Client: The target is a VapC family toxin of a type II toxin-antitoxin system, from Acidobacteriota.

Target sequence: MGLKPIYVYLDSCLVIYLVEEHQIFAPLLENYIENTPDLIFVVSDLTEMECLVIPFRKNNQRLIEKFYDWFNQAKIVSLNKEIFHQAAQLRADFSSLKTPDALHLATAIHHNCHEFWTNDNRLDKVSPNLVKNILTN

Starting nanobody: QVKLQESGGGLVQPGESLTLSCAVSVRLVYIARMGWYRQAPGKQREMVASITRTGSTEYLDSVKGRFTVSRDNTKNTVKLQMNSLKPEDTAIYYCNAGLRRGYNLEDYWGQGTQVTVSS

The predicted pose of the binder on its target:
């Protein structure tokens, strides 16, 4: 009867693949979703910003609406001072980690997400118990 | 906008079978839970069968072994196979879908389809 949701933070590129229906990566990602009994997508204001850059630049109103429709199902969280401090610590510990990735990871940690899904192999080493690269074979 | 549309109801004799179908306007991969509920005149709506995204099922005790819920992600449909129907199965049957909006699991309902088992 009851569902026990898994909180999954999605990297911005994965949201883009889902919304734009990437011919290769969207089906692979949907298979992971299909095999998860219940999940709550967690993303942040940074995710929205990153996803909307190209649609705004192109004045593509149809695509903008598709992103907003997708975001309605997700929990969108804000970045706060603690998240920025955690991101700074992550970058201090991993010198190749770029600021957007550090902020996404820190946000997932701050909100106690069970998993962080990405298509970026470089993130596996930063938080191996949290990060899952779901698009590699 | 999420839309659910039931079909397959009707009038049958005891012991006969019916298949209810529910067409869903969003991809089933995003739906955490689908279910069938029923409401007989003067009674509260009760869960009959549910199925999760991964295929786990739950049934009302009085229908176990007679009813089977299934989902077809390619056709975006959920079905309820009802065998060995009894007069007490007479009710309006509703399709239900649970979708996440943030942390909340929100329920969406169809309009219902009548199943009548005569004596």
């Amino acid at each position: 009867m009851g569902l026990k949701p898994i909180y999954v933070y999605l990297d911005s590129c994965l949201v883009i693949y889902l919304v734009e229906e990437h011919q290769i990566f969207a089906p692979l990602l949907e298979n992971y979703i299909e095999n998860t009994p219940d999940l709550i997508f967690v993303v942040s204001d940074l995710t929205e910003m990153e996803c909307l850059v190209i649609p705004f630049r192109k004045n593509n109103q149809r695509l903008i609406e598709k992103f907003y429709d997708w975001f309605n199902q997700a929990k969108i969280v804000s970045l706060n001072k603690e998240i920025f401090h955690q991101a700074a610590q992550l970058r201090a510990d991993f010198s190749s980690l770029k600021t957007p990735d550090a902020l996404h990871l820190a946000t997932a940690i701050h909100h106690n997400c069970h998993e962080f899904w990405t298509n970026d192999n470089r993130l596996d080493k930063v938080s191996p118990n949290l990060v899952k690269n779901i698009l590699t074979n | 906008q999420v839309k659910l549309q039931e079909s397959g109801g009707g009038l049958v004799q005891p012991g006969e079978s019916l298949t209810l179908s529910c067409a869903v306007s969003v991809r089933l991969v995003y739906i955490a839970r689908m279910g069938w509920y029923r409401q007989a005149p003067g009674k509260q709506r009760e869960m009959v069968a549910s199925i999760t995204r991964t295929g786990s099922t739950e049934y009302l005790d009085s229908v176990k072994g007679r009813f089977t819920v299934s989902r077809d992600n390619t056709k975006n449909t959920v079905k309820l196979q009802m065998n060995s129907l009894k007069p007490e199965d007479t009710a309006i049957y509703y399709c239900n879908a649970g979708l996440r909006r943030g942390y909340n699991l929100e329920d969406y309902w169809g309009q219902g389809t009548q199943v009548t088992v005569s004596s």

Consultant: All structures and outcomes here are computed, with no lab measurement behind them.

Client: Numbering sequentially along each chain, what does asparagine 104 to aspartate do in the nanobody's CDR3?

Consultant: The calculation disfavors it. Asn104 has no stable contact with the target, and the variant cannot be placed reliably, so the contacts offer no explanation.

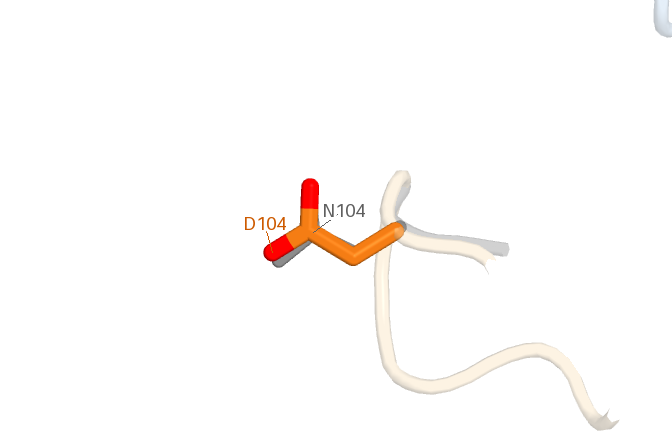
Asparagine 104 to aspartate, with the old side chain gray and the new orange; target residues, blue in these close-ups, are too distant to appear. Here and below, any dashes link polar atoms that lie close in one sampled model; some don't hold up in repeat predictions, and the text doesn't count them.

Client: And leucine 99 to methionine, also in CDR3?

Consultant: That is predicted to bind more tightly and becomes the working design. Leu99 makes no lasting contact, whereas Met99 rests against the target's Gln73. The longer, flexible side chain probably reaches a surface that leucine misses.

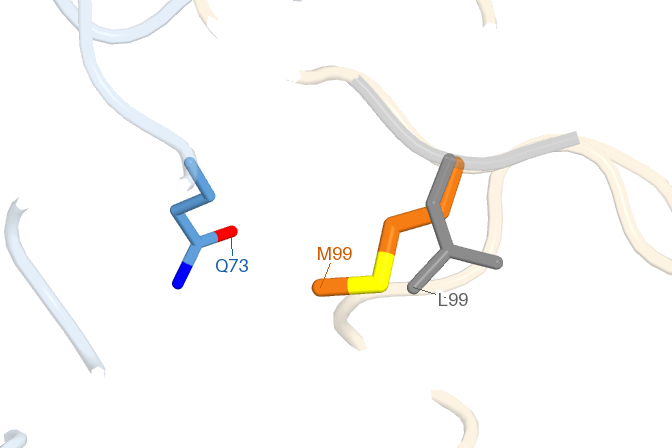
Leucine 99 to methionine, beside the target's Gln73.

Client: What about tyrosine 103 to serine in that loop?

Consultant: It scores about level, so tyrosine stays. The ring lies against the target's Tyr7, Ile40 and Lys75, which serine only grazes, and the binder's Arg100 loses touch with the target's Pro5. Apparently that packing contributes little overall.

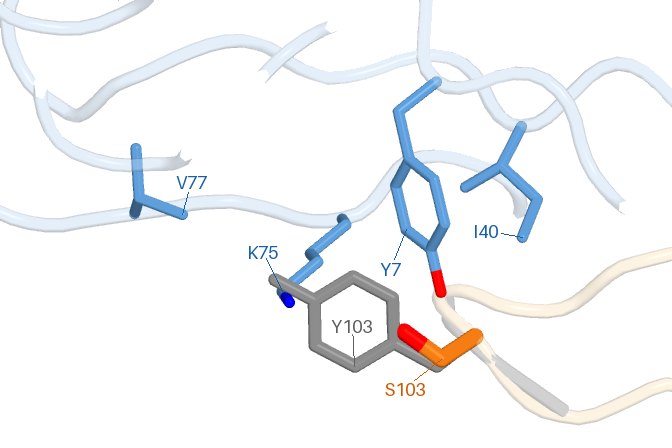
Tyrosine 103 to serine, near the target's Tyr7, Ile40 and Lys75.

Client: Next door, glycine 102 to glutamine?

Consultant: This variant scores far below the working design. Gly102 forms a backbone-to-backbone hydrogen bond with the target's Gln73, and with glutamine no dependable binding arrangement emerges. So close an approach may leave no room for a side chain.

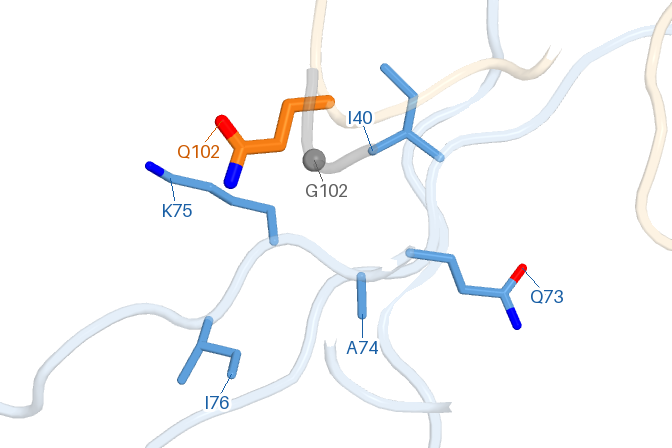
Glycine 102 to glutamine, overlaid on the earlier pose near the target's Gln73, Ala74 and Lys75.

Client: Take serine 56 to lysine in CDR2, together with tyrosine 103 to aspartate.

Consultant: The pair is favored, and both enter the working design. Position 56 has no steady contact either way. Asp103 gives up tyrosine's packing on the target's Ile40, but hydrogen-bonds to Tyr7 and forms a salt bridge with Lys75. The binder's Thr52 also picks up the target's Met1, while Arg100 leaves Pro5. Charge pairing is a plausible cause, though neither substitution is isolated.

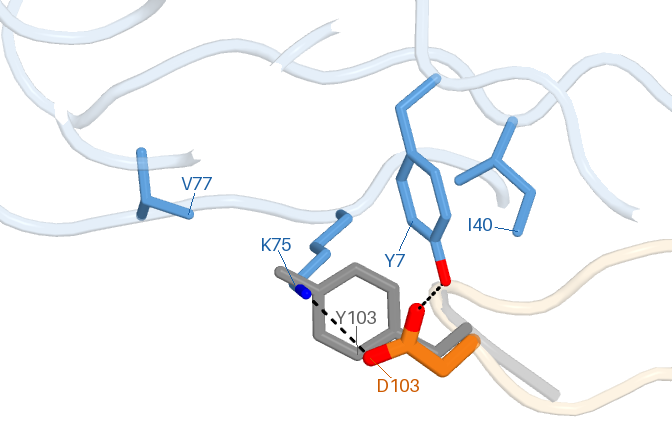
Tyrosine 103 to aspartate, with the target's Tyr7, Ile40 and Lys75.

Client: How about tyrosine 30 to serine in CDR1, plus leucine 105 to phenylalanine in CDR3?

Consultant: Together they are expected to hurt badly, and the variant has no trustworthy pose. Tyr30 nestles against the target's Phe41, Trp70 and Gln73, while Leu105 merely brushes its Leu3. I suspect the lost aromatic ring, but phenylalanine could share the blame.

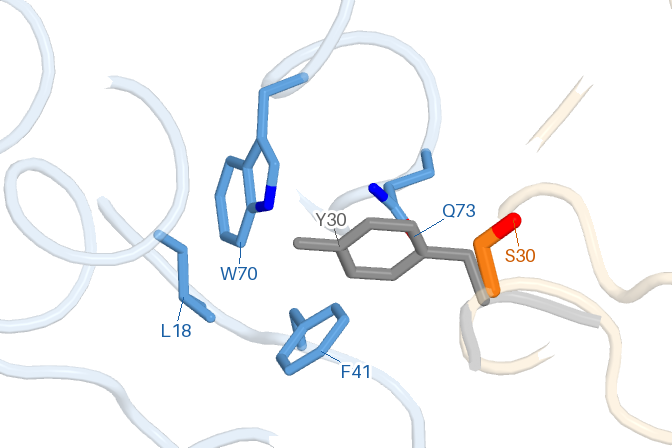
Tyrosine 30 to serine, overlaid on the earlier pose by the target's Phe41, Trp70 and Gln73.

Client: Arginine 101 to lysine, in CDR3?

Consultant: The prediction hardly moves, and arginine stays. Both side chains are positive and only skim the target's Asn72 and Gln73, so little changes at the interface.

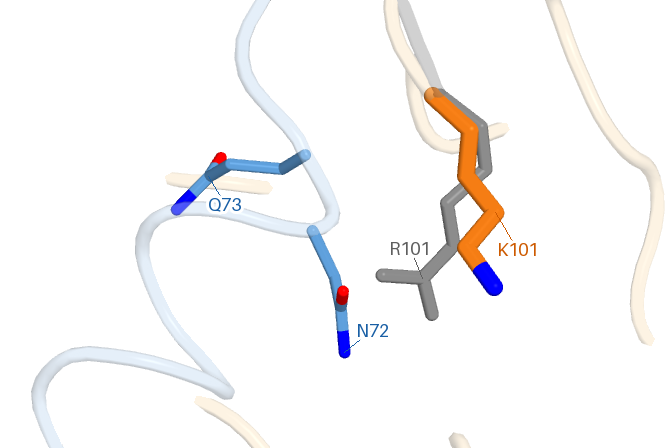
Arginine 101 to lysine, near the target's Asn72 and Gln73.

Client: What happens with threonine 54 to histidine in CDR2?

Consultant: It scores about the same and is not kept. Threonine touches the target's Asn35 and Pro37, histidine only Pro37. The binder also loses Thr52's contact with Met1 and Arg53's hydrogen bond to the Thr36 backbone, which suggests some slack in this region.

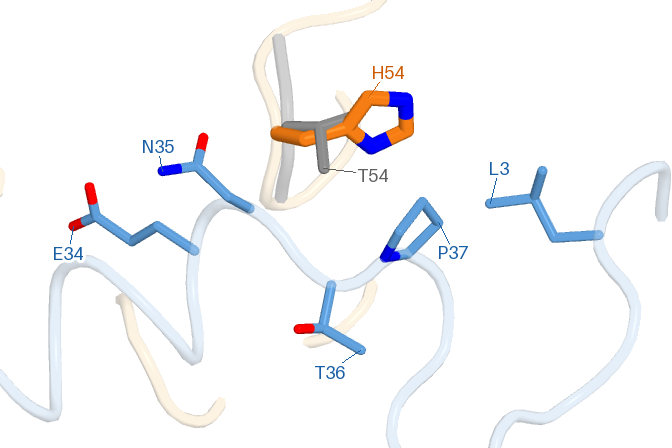
Threonine 54 to histidine, beside the target's Asn35, Thr36 and Pro37.

Client: And alanine 32 to leucine in CDR1?

Consultant: It scores above the working design and replaces it. Alanine scarcely reaches the target's Leu3, Pro37 and Asp38, while leucine sits against Met1 and Asp38, probably filling spare room. The binder's Thr52 lets go of Met1, and its Arg53 gains a hydrogen bond to the target's Ile33 backbone.

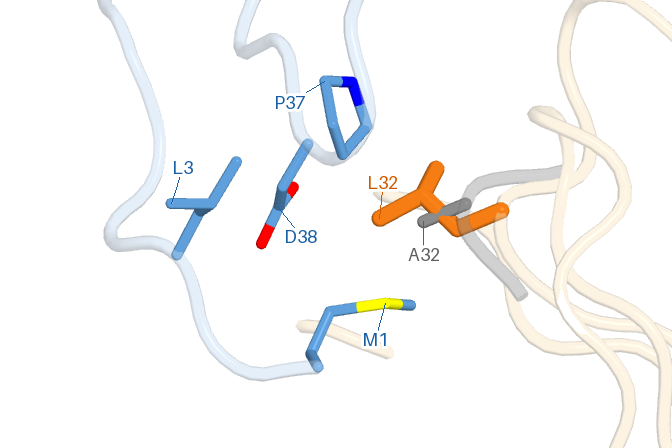
Alanine 32 to leucine, among the target's Met1, Leu3, Pro37 and Asp38.

Client: In CDR3, arginine 100 to histidine with aspartate 103 to leucine?

Consultant: That variant is predicted to bind more weakly. His100 still touches the target's Ile40, but offers Asp38 a hydrogen bond in place of arginine's salt bridge. Leu103 lies against the target's Tyr7, Ile40 and Lys75 without aspartate's polar bonds. The binder's Gly102 gains a backbone hydrogen bond with Asn72, yet losing two salt bridges may outweigh it. I cannot separate the two substitutions' effects.

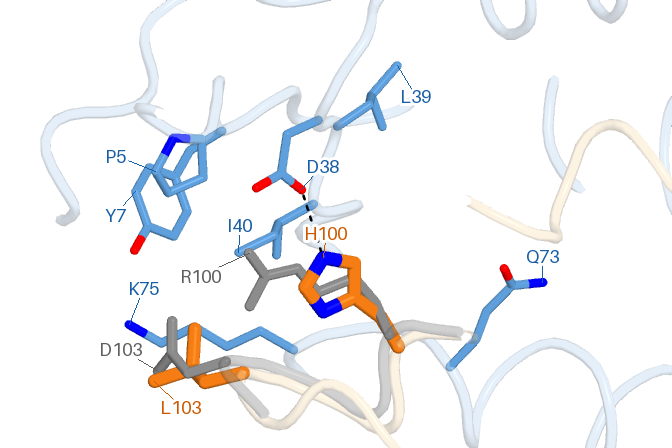
Arginine 100 to histidine and aspartate 103 to leucine, with the target's Tyr7, Asp38, Ile40 and Lys75.

Client: What about leucine 32 to tryptophan and threonine 54 to tryptophan?

Consultant: The calculation disfavors the combination. Trp32 hydrogen-bonds to the target's Asp38 but loses Met1. Trp54 leaves the target's Asn35 and spreads over Leu3, Pro37 and Asp38. Two large rings around Asp38 may be too bulky, though the contacts alone do not explain the drop.

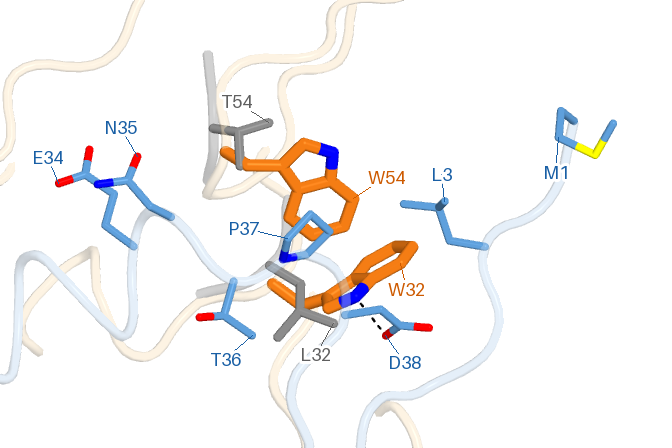
Leucine 32 and threonine 54 to tryptophan, near the target's Met1, Leu3, Pro37 and Asp38.

Client: Threonine 54 to glutamine, then?

Consultant: No real change is expected, so threonine remains. Glutamine keeps the contact with the target's Pro37 and trades Asn35 for a hydrogen bond to the Glu34 backbone. As with histidine, the position seems tolerant.

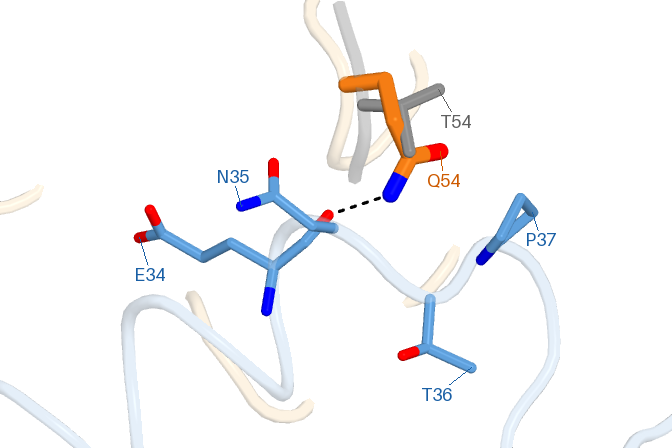
Threonine 54 to glutamine, beside the target's Glu34, Asn35 and Pro37.

Client: How does tyrosine 30 to asparagine fare?

Consultant: It is predicted to bind far more weakly, with no reliable pose. In the working design, Tyr30 fits against the target's Phe41, Trp70 and Gln73 and also hydrogen-bonds to Trp70. A small polar residue presumably cannot cover this aromatic patch, which fits the serine variant too.

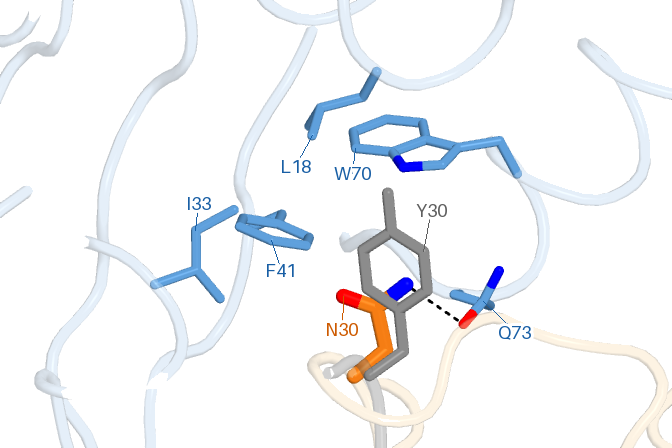
Tyrosine 30 to asparagine, overlaid near the target's Phe41, Trp70 and Gln73.

Client: And aspartate 103 to arginine?

Consultant: This is expected to hurt. Arginine lies along the target's Tyr7 and Ile40, but drops the hydrogen bond and puts a positive charge near Lys75, where aspartate has a salt bridge. That supports a preference for negative charge here.

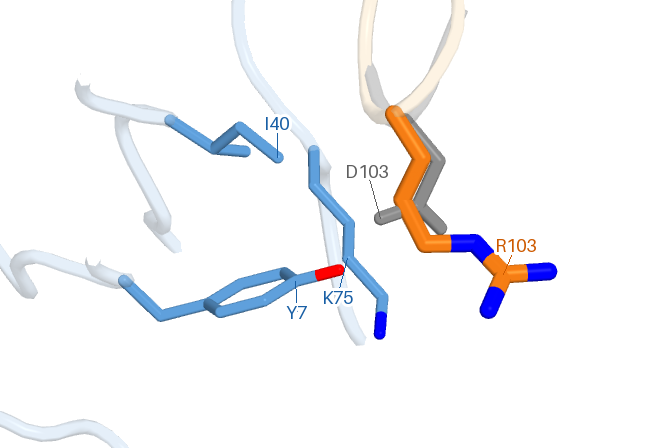
Aspartate 103 to arginine, with the target's Tyr7, Ile40 and Lys75.

Client: Glycine 102 to phenylalanine?

Consultant: It is strongly disfavored. Glycine's backbone bond to the target's Gln73 gives way to a complex that cannot be modelled with confidence. The ring may collide with the target, or the loop may need a bend that only glycine makes easily.

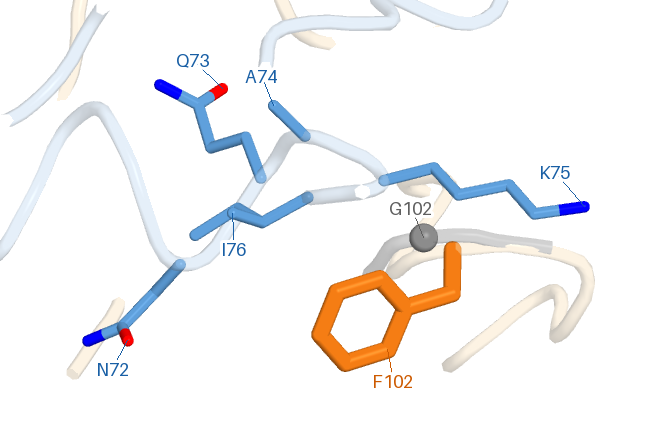
Glycine 102 to phenylalanine, overlaid near the target's Asn72, Gln73 and Lys75.

Client: What about arginine 101 to lysine combined with glycine 102 to leucine?

Consultant: The pair scores far below the working design. Arg101's light touch on the target's Asn72 and Gln73 and Gly102's backbone bond are replaced by an uncertain pose. Lysine alone is neutral in the earlier variant, so losing glycine is the likely cause.

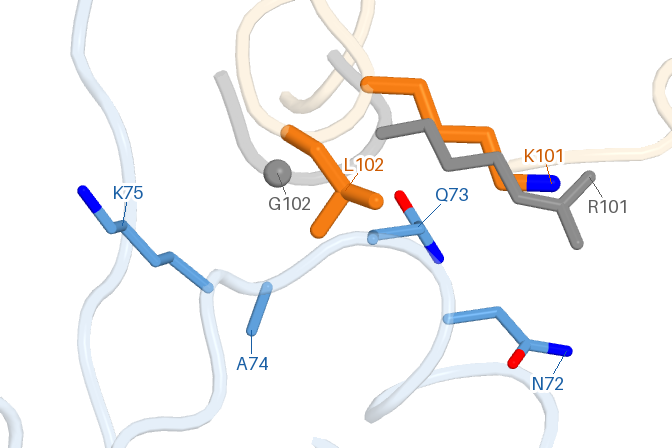
Arginine 101 to lysine and glycine 102 to leucine, overlaid near the target's Asn72, Gln73 and Lys75.

Client: Which design comes out best?

Consultant: The one carrying alanine 32 to leucine, serine 56 to lysine, leucine 99 to methionine and tyrosine 103 to aspartate. It scores far above the start, with a moderately confident predicted interface.

Final sequence: QVKLQESGGGLVQPGESLTLSCAVSVRLVYILRMGWYRQAPGKQREMVASITRTGKTEYLDSVKGRFTVSRDNTKNTVKLQMNSLKPEDTAIYYCNAGMRRGDNLEDYWGQGTQVTVSS

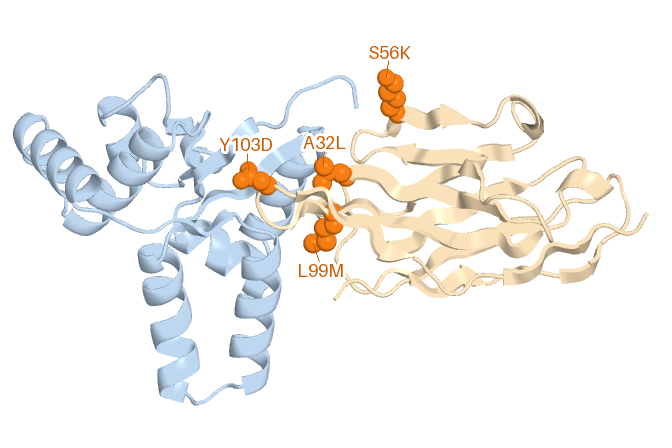
The final complex, with the target pale blue, the binder pale orange and the substituted side chains as orange spheres.

Client: So what does this target want from a binder?

Consultant: The predictions most clearly favor keeping the binder's aromatic Tyr30 against the target's Phe41 and Trp70, and Gly102 for the close backbone approach to Gln73. They also favor medium-sized hydrophobic side chains: Leu32 against the target's Met1 and Asp38, and Met99 against Gln73.

Complementary charges appear useful, with the binder's Asp103 facing Lys75 and its Arg100 facing Asp38, although Arg100 is never changed alone. The binder's Arg27, Val29, Arg53 and framework Asn73 hold the target's Glu30 to Thr36 stretch, but their importance is untested. Positions 54 and 101 accept modest changes.

The calculations argue against small polar residues at binder position 30, replacing Gly102, positive charge at 103, aspartate at 104, and paired tryptophans at 32 and 54.